Side-chain choices in a minibinder against a STAS/SEC14 domain-containing protein

The target was a STAS/SEC14 domain-containing protein, or possibly one domain of it, with this sequence: MYAITFRHDLNLLDIRWTGLFDEAGVNAYADELLRRFREAGFRIGYRLRMDMSGCSVQPVEAAAAINRRLGNFPRASRIAIVTGSAITRLQVKRFMTQPYLRIFAAAGEALDWLVAGDGEVAAA

The starting binder was a helical minibinder of 68 residues: MKKVSRREFEAIVENLRLAIEEYRRRPGGDPRVLREAQALYAELSQRREGEFSEDQLERLRRIAEGMA

The predicted pose of the binder on its target:
Amino acid sequence: MYAITFRHDLNLLDIRWTGLFDEAGVNAYADELLRRFREAGFRIGYRLRMDMSGCSVQPVEAAAAINRRLGNFPRASRIAIVTGSAITRLQVKRFMTQPYLRIFAAAGEALDWLVAGDGEVAAA
Amino acid sequence: MKKVSRREFEAIVENLRLAIEEYRRRPGGDPRVLREAQALYAELSQRREGEFSEDQLERLRRIAEGMA
Repeated sequence: MYAITFRHDLNLLDIRWTGLFDEAGVNAYADELLRRFREAGFRIGYRLRMDMSGCSVQPVEAAAAINRRLGNFPRASRIAIVTGSAITRLQVKRFMTQPYLRIFAAAGEALDWLVAGDGEVAAA
Repeated sequence: MKKVSRREFEAIVENLRLAIEEYRRRPGGDPRVLREAQALYAELSQRREGEFSEDQLERLRRIAEGMA
């Protein structure tokens, strides 16, 4: 349960999750994302929004599988995570320690930050 | 009260358990946060699914913020 949209006008990879992944779902998601990133000509330095507001925290096994398949995915210039769930925030921070990552309660705030300008302030 | 599916409930409880295990190994962790997390986990472990009370949801939020 996922939607992947690549917005070339914004250099944005826009991803939304709904519901919980199982192993087959993780593999389908990773296969599609990797294929579409390559086919679309998406480049290093793109902006990433991960909207997790439509689902609860992922099962421990599913999160680990996602990290195994996508932990080395090409580097984004900014990563915005959308969630109102405190336990999901802990899960995200367990796997993602990038200084250019921020977590937002609302998708609109995330998008505003992603498109606000060039580069990141390291201490943001 | 927030009602969740069995899979969602189990995922929350599993992630809370893992967070407790990781926090316990952290040098300089706050023992009050750890005790509160263990208490919530004990309450939730007696169930297989169901609803979260507003108190439990607020405690989970506070615990996760304290562990950050």

The site on the target combined loop residues, including L20, F21, S56 to P59 and G84, with helical ones, including V60, A86, I87, R89, L90, Q91 and R94. The binder faced it with its first and third helices. Each design was made from the best one so far, called the parent. All structures and binding effects described here were computed predictions, not laboratory measurements.

The first design carried R61->Q in the binder's third helix, where the arginine had rested against target A86. The resulting binder was predicted to hold the target far more tightly than the parent. The glutamine kept that contact and added hydrogen bonds to the target backbone at G84 and A86, which probably explained the gain. This design became the parent.

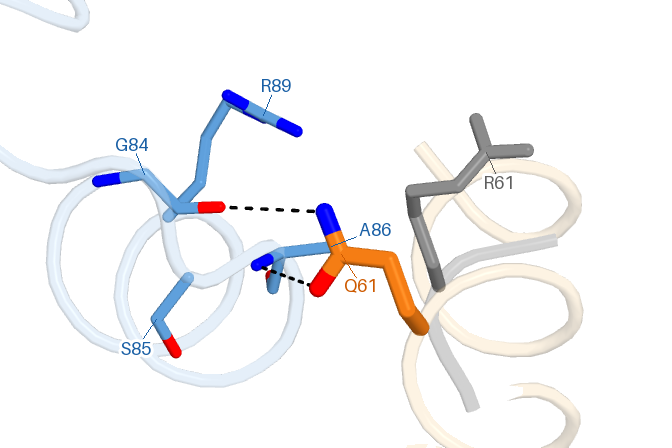
R61->Q beside target G84, S85, A86 and R89, with the old side chain in gray, the new in orange and target residues in blue. Throughout, dashed lines are the polar contacts of just the one model drawn; the discussion ignores those that don't recur across predictions.

In the binder's first helix, E22->M replaced a glutamate that lay against target R94 and formed a salt bridge with it. This binder was predicted to be about on par with the parent. Methionine kept the contact without the charge, suggesting that the salt bridge contributed little. The mutation was not kept.

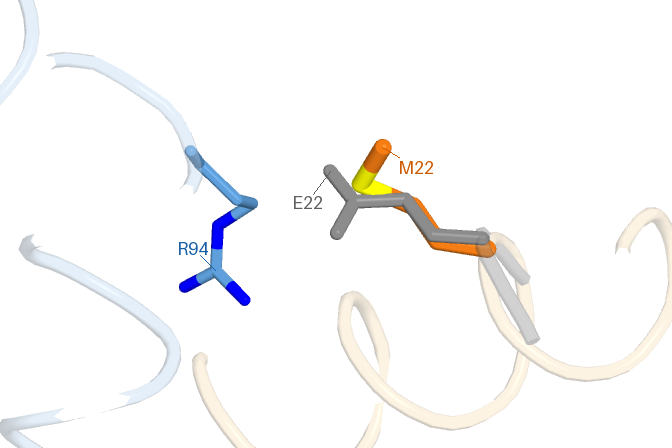
E22->M beside target R94.

The next design combined E22->D with the loop mutations G50->A and A68->E. Binder E22 had paired with target R94, binder G50 had no stable contact, and binder A68 only grazed target L90. For this variant, the modelled interface bound better. The aspartate retained the salt bridge, A50 still made no stable contact, and E68 lay against target R89 and L90, forming a salt bridge with the arginine. That new pairing was a plausible cause, although no mutation was isolated. All three passed into the new parent.

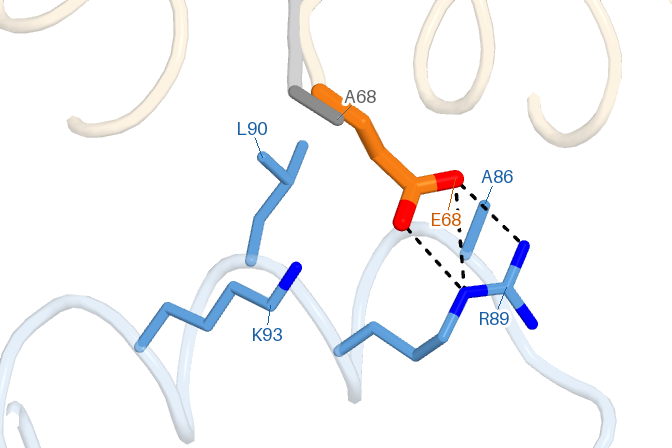
A68->E beside target A86, R89, L90 and K93.

Next came Q61->V, at the binder glutamine that hydrogen-bonded to the backbone of target G84 and A86. The prediction was a large reduction in binding. Valine only brushed A86, and its short, nonpolar side chain could offer no hydrogen bonds, the likely reason for the loss. The parent kept its glutamine.

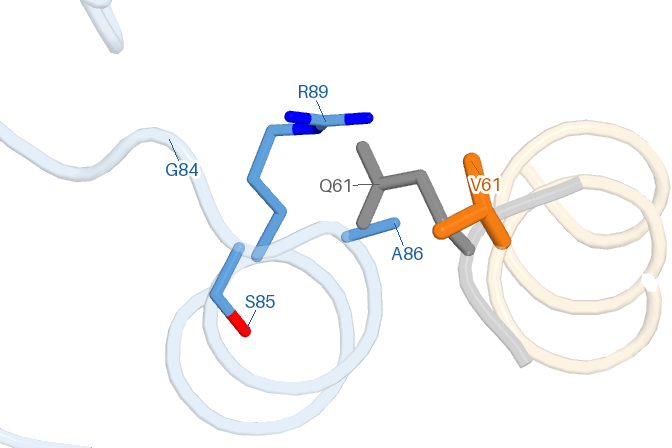
Q61->V beside target G84, S85, A86 and R89.

The mutation E8->L changed a first-helix glutamate that touched target S56. The resulting binder was computed to be about as tight as the parent, which stayed in place. Leucine contacted target L20 instead, apparently trading one modest contact for another.

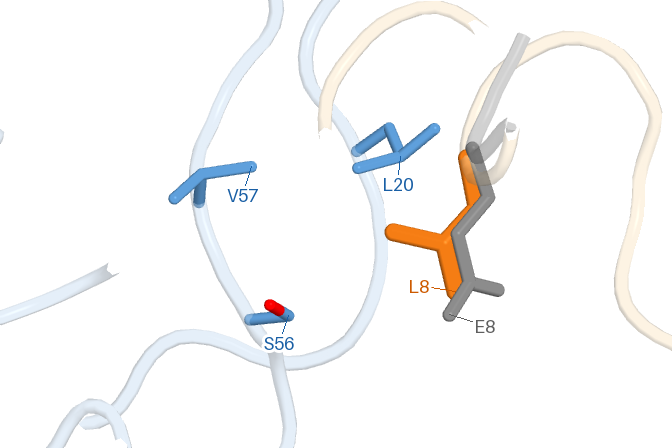
E8->L beside target L20, S56 and V57.

With N15->W, the change fell on a first-helix asparagine that sat against target V57 and I87 and hydrogen-bonded to target Q91, R94 and the backbone of Q58. This was predicted to be a far poorer binder than the parent. Tryptophan touched target V57, I87 and L90 but made none of the hydrogen bonds. Extra hydrophobic surface seemingly could not replace that polar network, and the mutation was dropped.

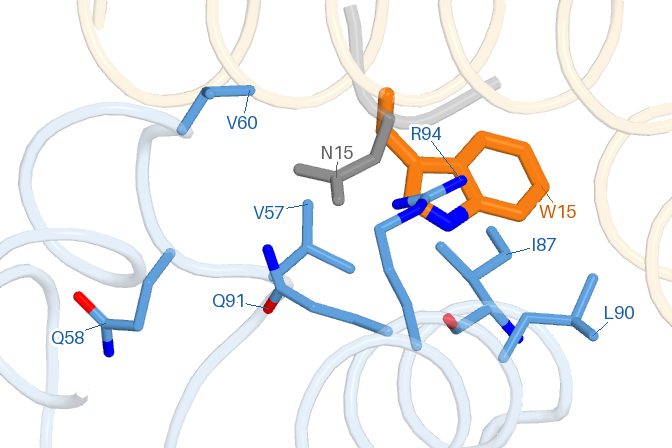
N15->W among target V57, Q58, V60, I87, L90, Q91 and R94.

Another design joined A19->S, D22->E and R25->G in the first helix. The alanine had lightly touched target I87, L90 and R94, the aspartate had paired with R94, and the arginine had no lasting target contact. The modelled interface bound much as before. Serine gained a hydrogen bond to target R94, while glutamate lay against it and kept the salt bridge. Further contact with that arginine appeared to add little, though the mutations could have offset one another. None was kept.

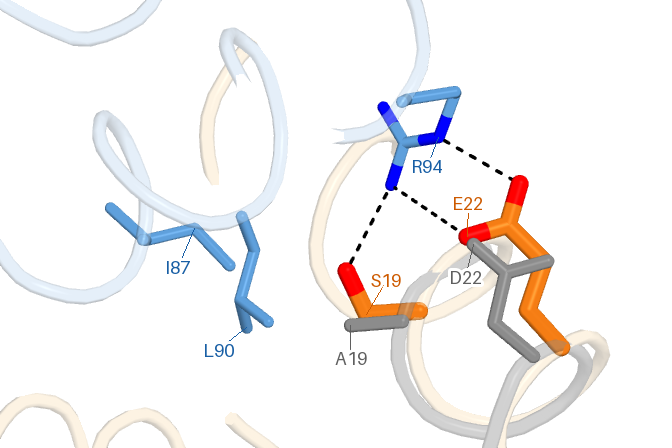
A19->S and D22->E beside target I87, L90 and R94.

Then came A11->Y, at a first-helix alanine that nestled against target P59. The prediction was sharply reduced binding. The variant could not be placed on the target with confidence, so its contacts were unknown. A reasonable inference was that the aromatic ring did not fit a space suited to a methyl group. The alanine stayed.

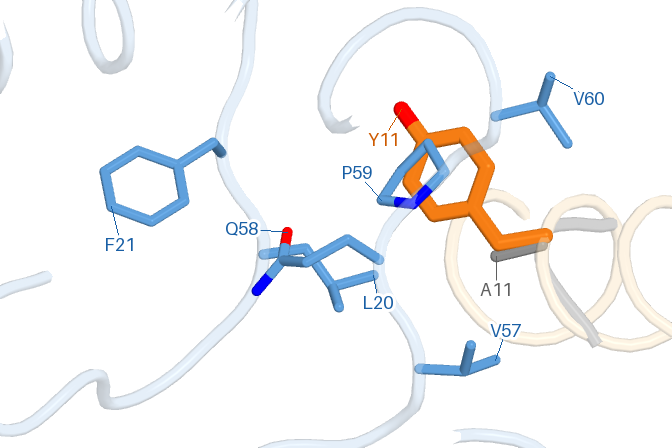
A11->Y, with the variant laid onto the parent's pose, beside target L20, F21, V57, Q58, P59 and V60.

The mutations I12->M, N15->S and D22->E were evaluated together. In the parent's first helix, the isoleucine touched target V57, the asparagine hydrogen-bonded to target Q58, Q91 and R94, and the aspartate paired with R94. The resulting binder was predicted to be looser than the parent. Methionine reached target I87 as well as V57, and glutamate kept the salt bridge. Serine still touched both hydrophobic residues but lacked the asparagine's hydrogen bonds. That loss was the likeliest cause, though it was not isolated, and the design was set aside.

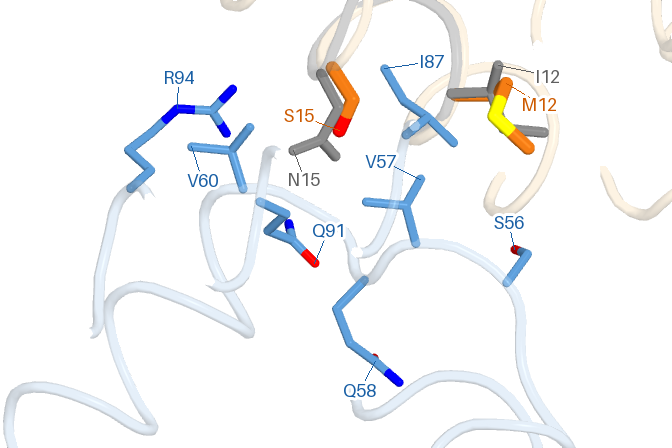
N15->S and I12->M among target S56, V57, Q58, V60, I87, Q91 and R94.

A related design carried I12->V, N15->S and Q61->L. These altered the isoleucine against target V57, the asparagine bonded to target Q58, Q91 and R94, and the glutamine bonded to target G84 and A86. It was computed to be a far poorer binder than the parent and was not kept. No reliable bound arrangement emerged, so contacts could not explain the result. Disturbing the hydrogen-bonding residues of both helices at once may have been responsible.

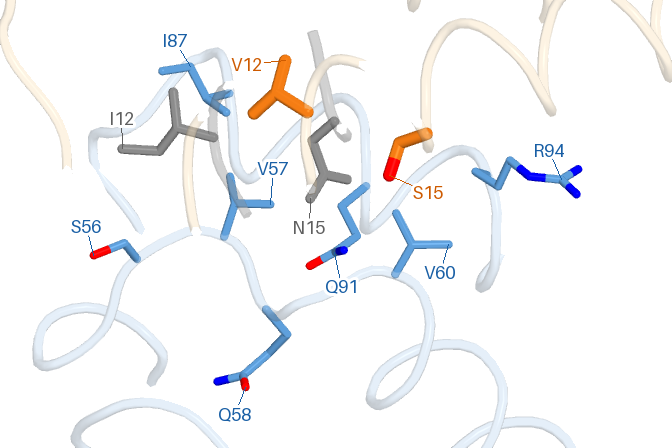
N15->S and I12->V with target S56, V57, Q58, V60, I87, Q91 and R94.

The mutation E8->I returned to the binder glutamate beside target S56. For this variant, the interface was expected to bind about as well as the parent's. Isoleucine touched both L20 and S56 of the target. As with leucine, hydrophobic contact here seemed to bring no net benefit, and the parent was unchanged.

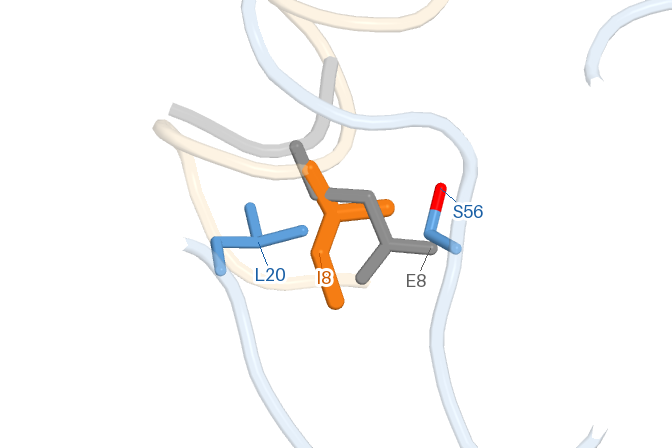
E8->I beside target L20 and S56.

Next were D22->E, Q61->D and E65->K. The aspartate had paired with target R94, the glutamine had bonded to the backbone of target G84 and A86, and the third-helix glutamate had skimmed target A86 and R89. The prediction was a large drop in binding. Binder E22 kept the salt bridge and K65 remained marginal, but D61 lost the hydrogen bonds, and binder E68 no longer nestled against target R89 and L90. Aspartate, shorter than glutamine and unable to donate a hydrogen bond when charged, was the main suspect, though it was not tested alone. The parent stood.

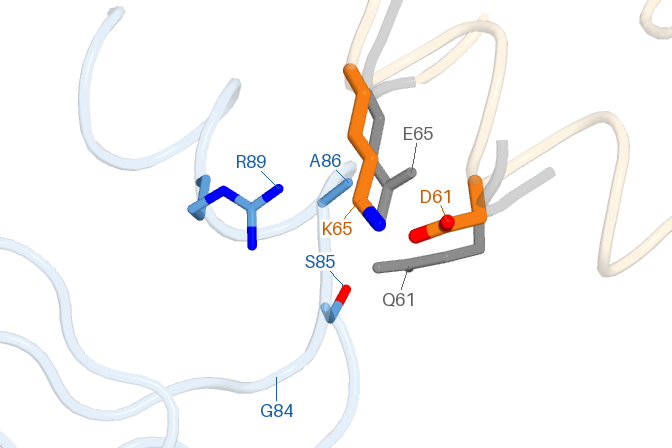
Q61->D and E65->K beside target G84, S85, A86 and R89.

The following design combined E8->K, L18->I and Q61->M. The glutamate had touched target S56, the first-helix leucine had lain against target V60 and R94, and the glutamine had bonded to target G84 and A86. The resulting binder was predicted to be far looser than the parent. Lysine and isoleucine preserved the old contacts, whereas methionine only grazed target A86. The missing hydrogen bonds again offered the simplest explanation, without clearing the other mutations. None was carried forward.

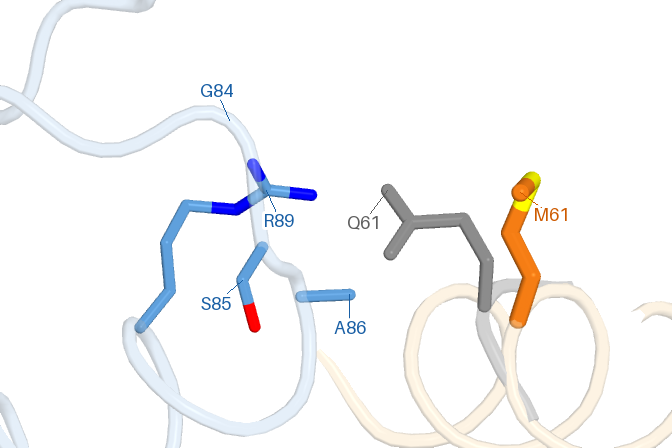
Q61->M beside target G84, S85, A86 and R89.

At the binder's C terminus, E68->M replaced the glutamate that contacted target L90 and formed a salt bridge with target R89. This was predicted to be a poorer binder than the parent. Methionine touched target A86, R89 and L90 but could not form the salt bridge, suggesting that charge mattered more here than broader packing. The glutamate was retained.

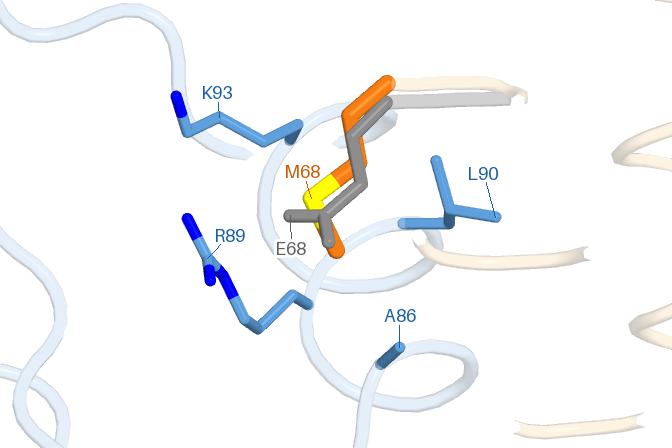
E68->M beside target A86, R89, L90 and K93.

The mutation N15->Y revisited the binder asparagine that lay against target V57 and I87 and bonded to target Q58, Q91 and R94. For this variant, the modelled interface bound far worse. Tyrosine leaned on target I87, Q91 and R94 but, despite its hydroxyl, reproduced none of the hydrogen bonds. The position probably required the size and geometry of a small amide, and the asparagine stayed.

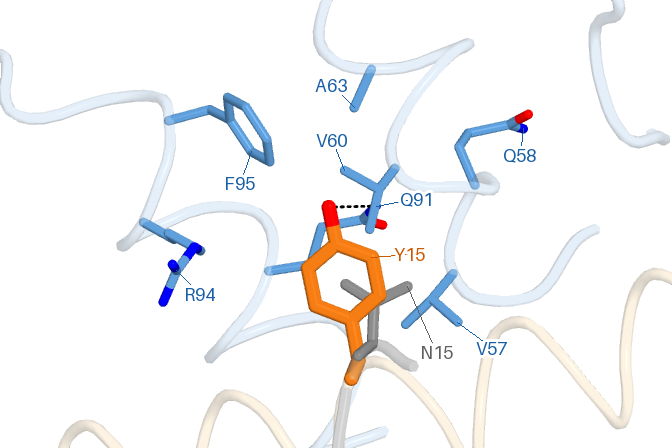
N15->Y among target V57, Q58, V60, A63, Q91, R94 and F95.

Then A19->S was examined alone, at the binder alanine that had only glancing contact with target I87, L90 and R94. The prediction was essentially no change in binding. Serine again hydrogen-bonded to target R94, perhaps gaining no more than it gave up in bonds to water. The mutation was not adopted.

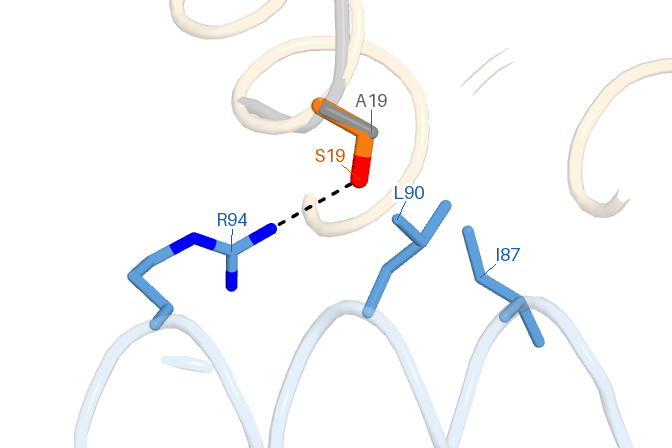
A19->S beside target I87, L90 and R94.

The best design overall was the third, carrying R61->Q, E22->D, G50->A and A68->E, and it was predicted to bind far better than the start. Its sequence was: MKKVSRREFEAIVENLRLAIEDYRRRPGGDPRVLREAQALYAELSQRREAEFSEDQLERLQRIAEGME

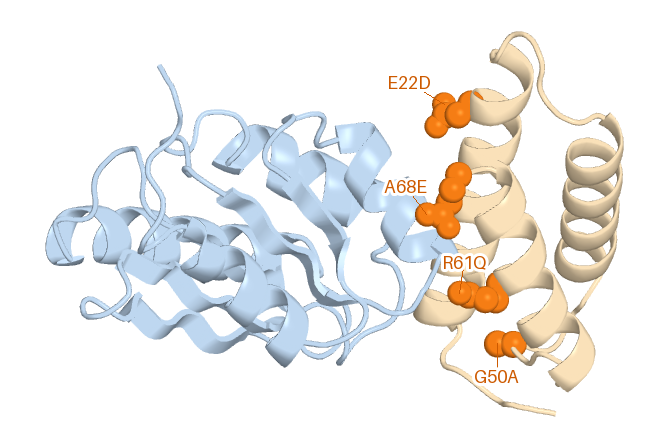
The final complex, with the target in pale blue, the binder in pale orange and the side chains that differ from the start as orange spheres.

Against this target, the predictions favored well-placed polar groups amid hydrophobic packing. The clearest preferences were asparagine at binder position 15, bonding to target Q58, Q91 and R94, and glutamine at binder position 61, reaching the backbone of target G84 and A86. They also favored a small side chain at binder position 11, against target P59, and glutamate at binder position 68, opposite target R89. Binder R7, I12, E14, L18, A64 and M67 supplied surrounding contacts but were never varied alone, while binder positions 8, 19 and 22 tolerated the single mutations tried.

The changes to avoid, according to the predictions, were aromatic rings at binder positions 11 and 15, side chains that gave up the hydrogen bonds at 15 or 61, and loss of the negative charge at 68.